The target is an HTH merR-type domain-containing protein from Actinomycetes, or possibly one domain of it: MDANYFDLSDDTPVYVISVAAQLSGLHPQTLRQYDRLGLVCPGRTAGRGRLYSTRDIIQLREVQRLSQEEGINLAGIKRILELENEALRLREEVHRLRAEMQMVRALIRYELPPGA

The starting design is a 69-residue minibinder: SDEAEIFKIMSKIARKNPKLRKAFEQLLKAIKKNGGKGSAETIRDAIARFNDAFERENGDDDDDDDDDD

A model of the two together, with the target as the first chain:
């Protein structure tokens, strides 16, 4: 299943702060604040300043939703994002380990002689 | 996908700003090249042109650290 609409990685920093602000519905000052607080940290280019990726913009919109719709302060939002990242990493590790177990099981069945 | 959602928002912005419309149309053309599988380099260049058009209209500066007061 093609997860991307085109051949650009979600992590590629391409949007300048003014565009990212417009795409997220936030003021550029808010984007700078979120960067300083470690909530959403964009990439940098030499001499151009901050560049935001598609993933960064989606995260900006989620921070806005948590703040406005659920009334969670920024410290709480930062903790939520950290926990979500940890959960994602654990989920990927479980998937990787399951794939390895399937591979090991296949190799054992292939290499065991009949009647062993 | 996330990219499709971002492009819907960009389309809305370009609809409201005629000077951005040309840059967005070039971005759509880059995406549709090769049956909708345009190269990442071509798309990145088109987004850079959109950035430049947007900054020209708004004059934003990333290094503005005196935004308080």
């Amino acid at each position: 299943m093609d997860a991307n609409y085109f051949d650009l990685s979600d992590d590629t920093p391409v949007y300048v702060i003014s565009v990212a602000a417009q795409l997220s519905g936030l003021h550029p000052q808010t984007l700078r604040q979120y960067d300083r607080l470690g909530l959403v940290c964009p990439g940098r280019t030499a001499g151009r300043g901050r560049l935001y990726s598609t993933r960064d913009i989606i995260q900006l919109r989620e921070v806005q939703r948590l703040s406005q719709e659920e009334g969670i302060n920024l410290a709480g939002i930062k903790r939520i994002l950290e926990l979500e990242n940890e959960a994602l990493r654990l989920r990927e590790e479980v998937h990787r380990l399951r794939a390895e177990m399937q591979m090991v099981r296949a190799l054992i069945r292939y290499e065991l002689p009949p009647g062993a | 996908s996330d990219e499709a959602e971002i492009f819907k928002i960009m389309s809305k912005i370009a609809r409201k700003n005629p000077k951005l419309r040309k840059a967005f149309e070039q971005l759509l053309k880059a995406i549709k090249k090769n049956g909708g599988k345009g190269s990442a380099e071509t798309i990145r260049d088109a987004i850079a042109r959109f950035n430049d058009a947007f900054e020209r209209e708004n004059g934003d500066d990333d290094d503005d650290d005196d935004d308080d007061d």

The site includes the target's loop residues from Y5 to V16, a helical stretch from I17 to L23, and helical residues T54, I57, I58 and R61. The binder faces it mainly with helices 1 and 3. All structures and binding outcomes here are predictions from modelling, not measurements. Each variant is compared with the template, the best design so far.

Binder E55, in helix 3, rests against target V16. What follows from E to A at position 55? The variant is far less likely to bind, by the model. No reliable bound arrangement emerges, so there are no new contacts to inspect. Alanine may be too short to cover V16, though that alone hardly explains so large an effect.

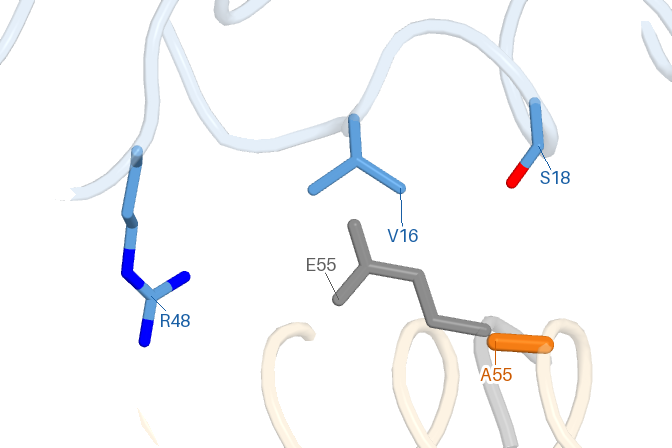
E to A at position 55, with target V16, S18 and R48; in close-ups the old side chain is gray, the new one orange and the target's residues blue. In every panel, a dashed line is a polar contact in that particular model; only those that persist from model to model count as bonds in the text.

Binder I43, also in helix 3, touches target F6. How does I to L at position 43 fare? Predicted affinity is lower. Leucine keeps F6 and reaches target L8, while binder E3 loses target T54. The two side chains are equally large, so branching shape probably matters here.

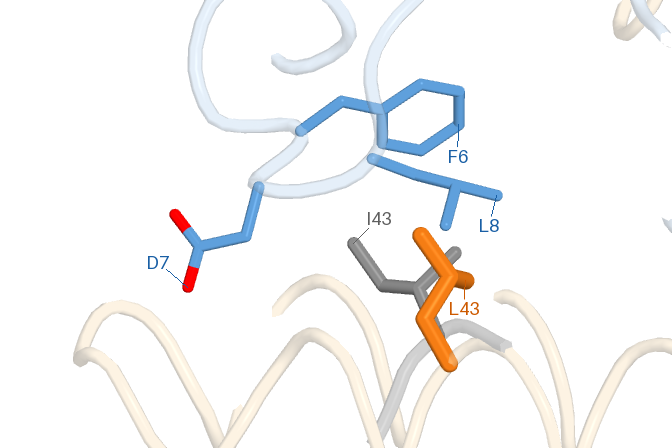
I to L at position 43, with target F6, D7 and L8.

What about F to Y at position 7 with D to A at position 67? Binder F7 meets target F6, and the tail residue D67 has no steady partner. Predicted affinity is about the same. Tyrosine keeps the F6 contact, presumably through the ring it shares with phenylalanine, and A67 stays free. Elsewhere, binder I31 reaches target Y5 and binder S39 hydrogen-bonds to target D7, without net benefit.

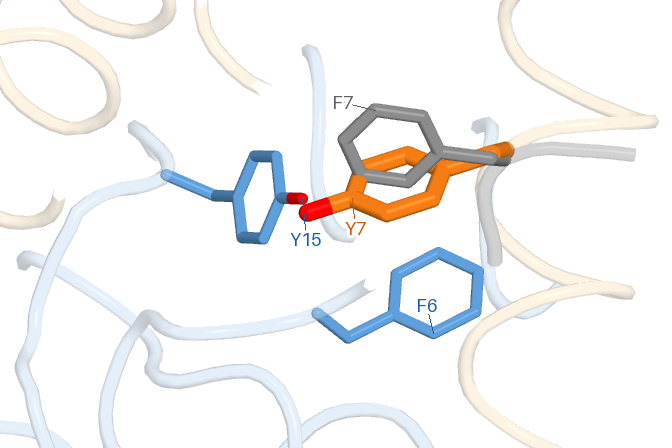
F to Y at position 7, with target F6 and Y15.

Binder F50 lies against target V19. What does F to L at position 50 do? It is predicted to impair binding. Leucine touches both V19 and target Y15, but a broad aromatic ring may cover this nonpolar patch better than a smaller, branched side chain. Having more neighbours need not mean fitting better.

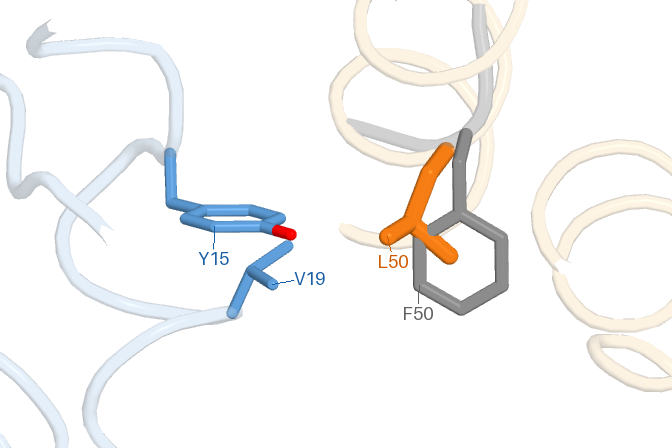
F to L at position 50, with target Y15 and V19.

Suppose I to L at position 13 accompanies F to M at position 50, where the old binder residues touch target Q22 and V19 respectively. What happens? The modelled interface deteriorates. L13 moves to target L23, and M50 retains V19. Binder E5 loses its salt bridge to target R61, although binder D2 gains one to target R55. Losing the ring at 50 is again a plausible cause, but the two mutations cannot be separated.

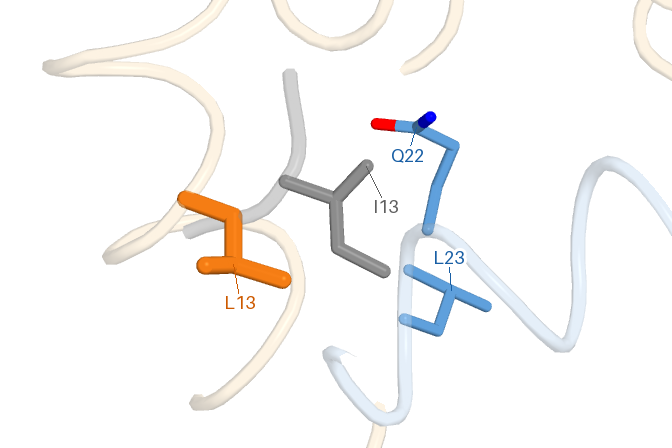
I to L at position 13, with target Q22 and L23 and the old binder laid onto the new pose.

Binder F7 touches target F6, and binder A40 touches target L8. What comes of F to M at position 7 plus A to Q at position 40? Expected affinity hardly changes. M7 contacts target Y5 and F6, while Q40 keeps L8 and hydrogen-bonds to the backbone of target D7. The new bond may only repay the cost of removing water from its polar groups.

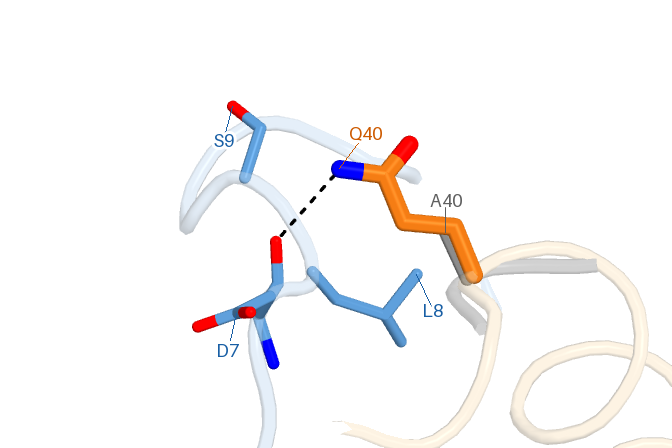
A to Q at position 40, with target D7, L8 and S9.

Binder M10 spans target Y15 and L23. What is the effect of M to L at position 10? By the model, binding is about as likely as before. Leucine gives up Y15 but keeps L23, suggesting that a shorter hydrophobic side chain suffices.

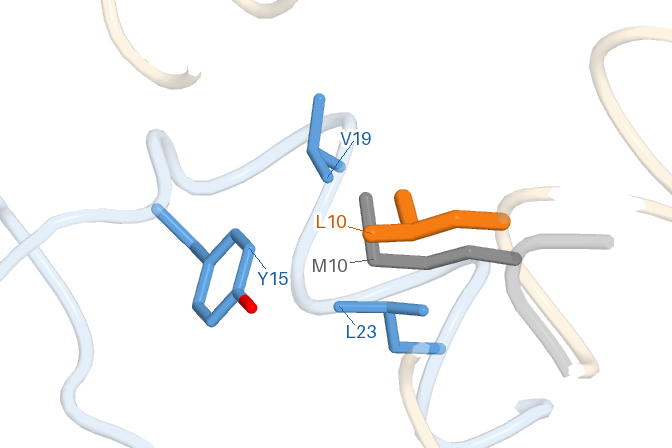
M to L at position 10, with target Y15, V19 and L23.

In helix 1, binder D2 touches target I58 and sits near the like-charged target D10, while binder I9 meets target L23 and R61. How do D to P at position 2 and I to L at position 9 perform together? They are predicted to improve binding, and this variant becomes the template. P2 only grazes target D10, T54 and I58, and L9 contacts L23. Proline removes a likely repulsion and suits the start of a helix, while leucine favors helices more than isoleucine does. Either mutation could be responsible.

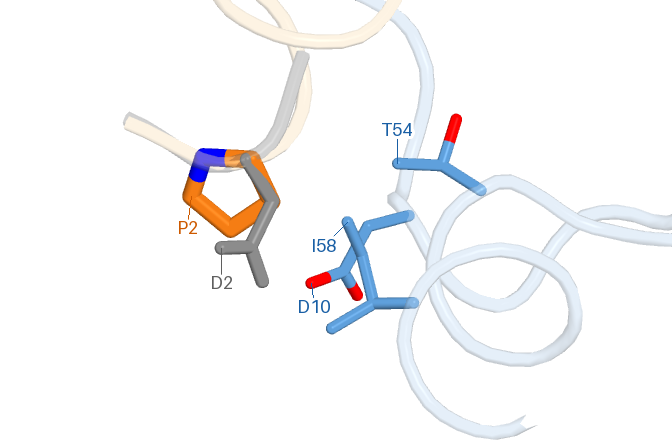
D to P at position 2, with target D10, T54 and I58.

Binder D66, in the acidic tail, has no lasting target contact. What does D to A at position 66 bring? Predicted affinity holds level. Alanine finds no partner either, so this position probably contributes little.

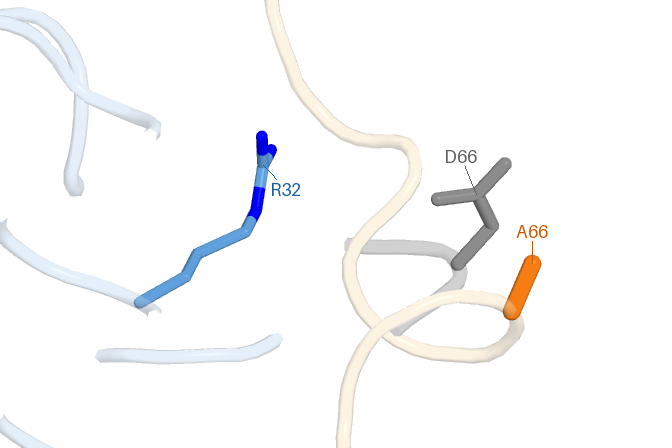
D to A at position 66, with target R32.

Binder E5 forms a salt bridge with target R61, and binder F54 covers target S18, V19 and Q22. What results from E to K at position 5 with F to Y at position 54? The modelled interface is comparable to the template's. K5 loses the bridge and merely brushes target I58. Y54 keeps all three contacts and adds a hydrogen bond to Q22. A loss and a gain may cancel, or both may be minor.

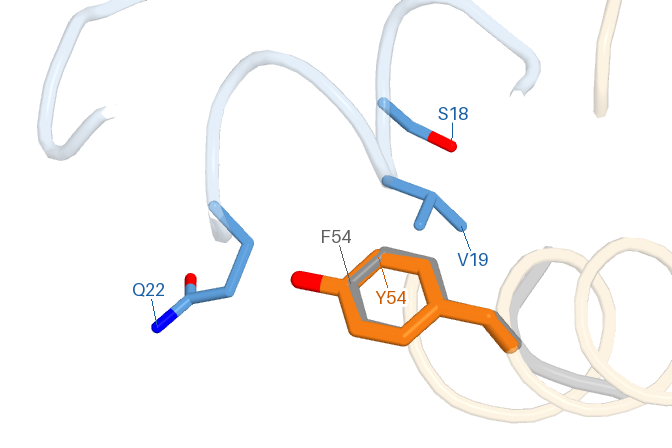
F to Y at position 54, with target S18, V19 and Q22.

Binder E3 touches target F6 and lies close to target D10, another acid. What about E to N at position 3? This mutation is expected to enhance affinity, and it is carried into the template. N3 hydrogen-bonds to target D10, T54 and the backbone of L8, and binder P2 settles against D10. A neutral amide can both donate and accept hydrogen bonds, which likely turns a repulsive spot into an anchor.

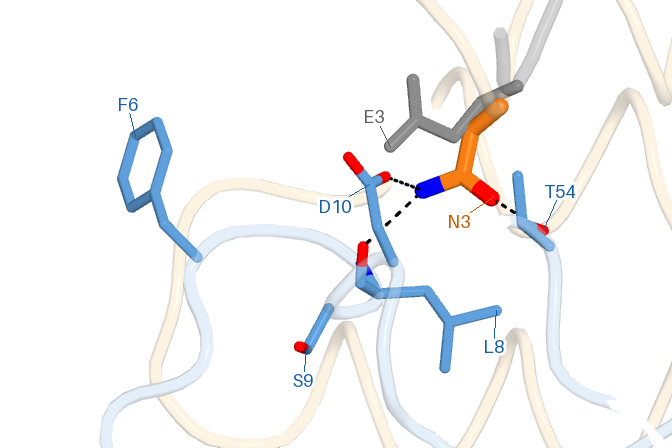
E to N at position 3, with target F6, L8, S9, D10 and T54.

Binder K22, in helix 2, makes no steady target contact. How does K to R at position 22 compare? Predicted affinity is essentially unchanged. Arginine keeps the charge and also stays clear of the target. A new contact between binder D61 and target P28 appears to add little.

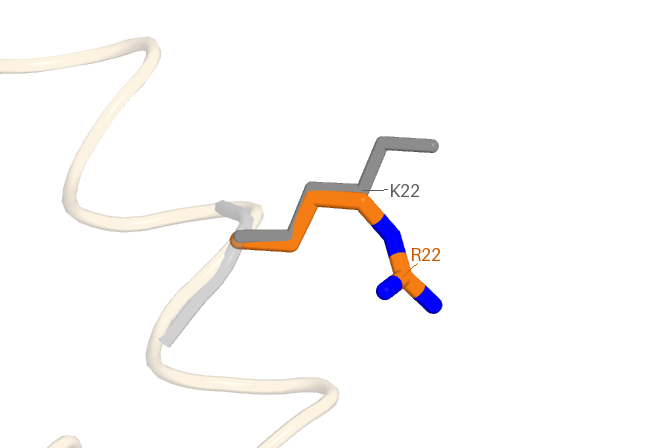
K to R at position 22, with no target residue near enough to draw.

What if N to A at position 34 is combined with D to A at position 66, two binder loop positions without regular partners? The variant is about as likely to bind, by the model. Neither alanine engages the target, which probably explains the indifference.

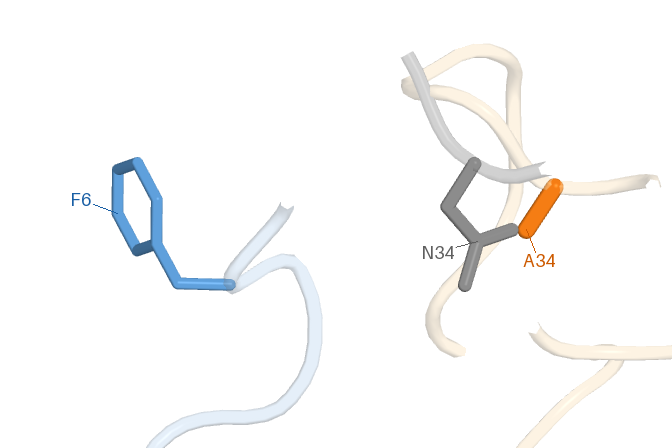
N to A at position 34, with target F6.

Binder P2 rests on target D10. Binder N51 touches target V16 and hydrogen-bonds to the backbone of target V14. What follows from P to H at position 2 with N to M at position 51? Predicted affinity is much lower. H2 contacts target I58, and M51 lies against target Y15, V16 and V19, but the V14 bond is gone, as is binder N3's bond to D10. Methionine cannot replace the amide's hydrogen bonding and may leave a covered backbone group unsatisfied, although H2 could share the blame.

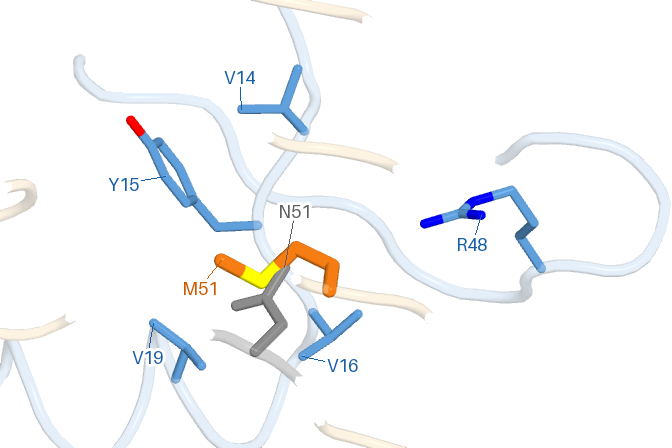
N to M at position 51, with target V14, Y15, V16 and V19.

What happens when P to H at position 2 comes instead with D to Q at position 67? In the template, binder P2 touches target D10 and binder D67 forms a salt bridge with target R50. Expected affinity stays about level. H2 hydrogen-bonds to D10 and touches target I58, while Q67 loses the bridge. Histidine's acceptability here points to M51 as the likelier problem in the previous variant.

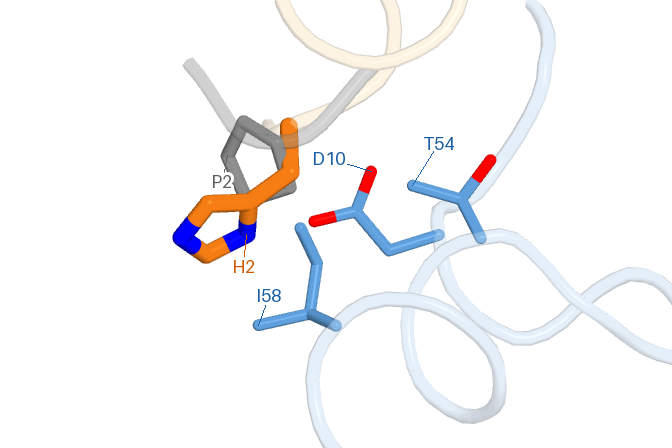
P to H at position 2, with target D10, T54 and I58.

Binder L9 now leans on target R61, and binder F50 on target V19. How do L to Q at position 9 and F to Y at position 50 fare? The model sees little difference in binding. Q9 hydrogen-bonds to R61 and the backbone of target L23, so this position seems to accept polarity. Y50 keeps V19, consistent with a preference for an aromatic ring.

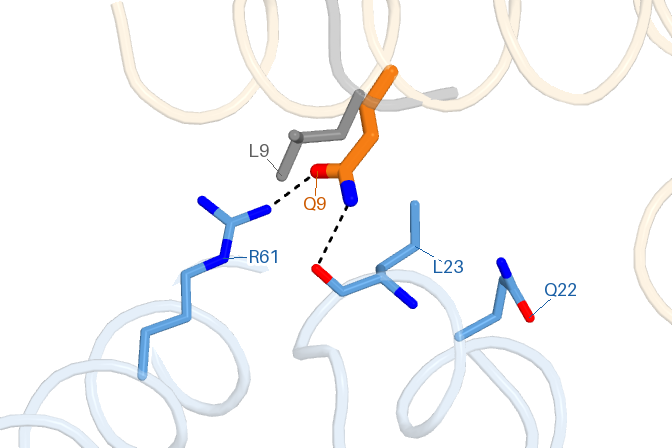
L to Q at position 9, with target Q22, L23 and R61.

Binder D66 still lacks a steady partner. What does D to A at position 66 do alone on the present template? Predicted affinity again stays much the same. A66 makes no lasting contact, suggesting that the tail can spare this charge.

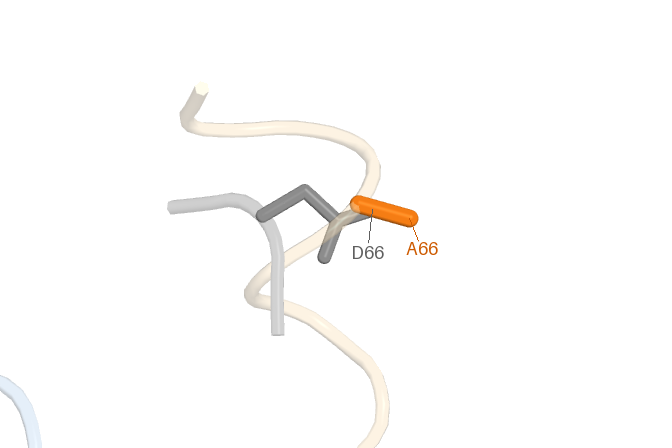
D to A at position 66, with no target residue close enough to show.

Binder L9 touches target R61, and binder I47 sits against target V14 and Y15. What comes of L to S at position 9 plus I to E at position 47? The modelled interface deteriorates sharply. S9 touches target L23 and hydrogen-bonds to R61, while E47 bonds to target Y15, T54 and the backbone of S9. The binder shifts, however, and its N3 loses the bonds to target L8 and D10. Placing a charge on a hydrophobic patch is the likelier cause, though serine's small size may contribute.

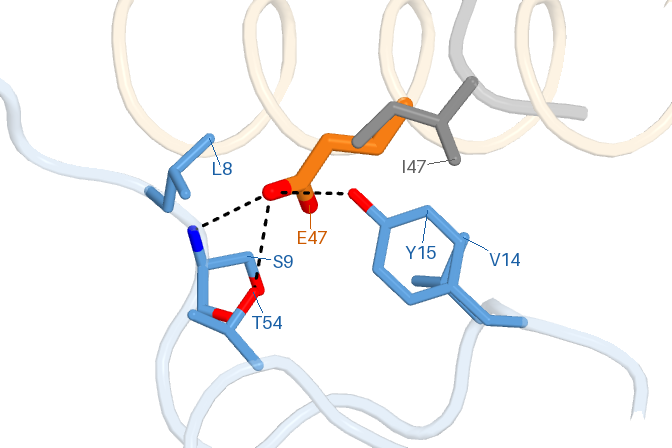
I to E at position 47, with target L8, S9, V14, Y15 and T54.

Binder N34 has no consistent target contact. What is the effect of N to T at position 34? Expected affinity is similar to the template's. Threonine also stays unengaged, and a salt bridge that appears between binder D67 and target R44 brings no evident gain.

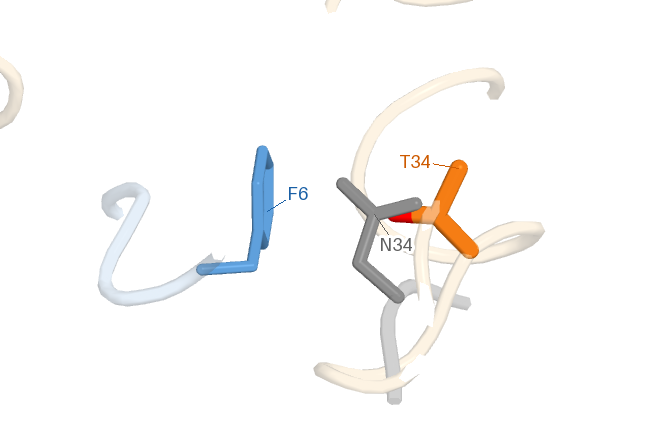
N to T at position 34, with target F6.

The best design overall carries D to P at position 2, E to N at position 3 and I to L at position 9. Its predicted affinity is far higher than the starting design's, and its interface is modelled with confidence: SPNAEIFKLMSKIARKNPKLRKAFEQLLKAIKKNGGKGSAETIRDAIARFNDAFERENGDDDDDDDDDD

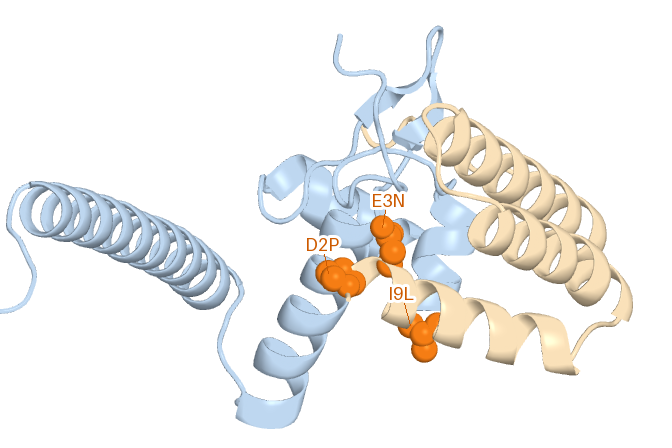
The final complex, with the target pale blue, the binder pale orange and side chains that differ from the start as orange spheres.

Against this target, the predictions favor an uncharged start to binder helix 1 beside target D10: proline or histidine at position 2, and asparagine at 3 to bond with target L8, D10 and T54. Binder I6, M10 and I13 supply nonpolar contacts across target Y15, L23, I57 and I58, with leucine also acceptable at 10, and position 9 takes leucine or glutamine beside target R61. On helix 3, they favor isoleucine at 43 and 47 against target L8, V14 and Y15, aromatic rings at 50 and 54 over target V19, asparagine at 51 for the target's V14 backbone, and the long glutamate at 55 against target V16. The tested positions in helix 2, the following loop and the tail matter little. The features to avoid, by the model, are acids facing target D10 and alanine at 55, and probably also a charge at 47 or a nonpolar replacement at 51.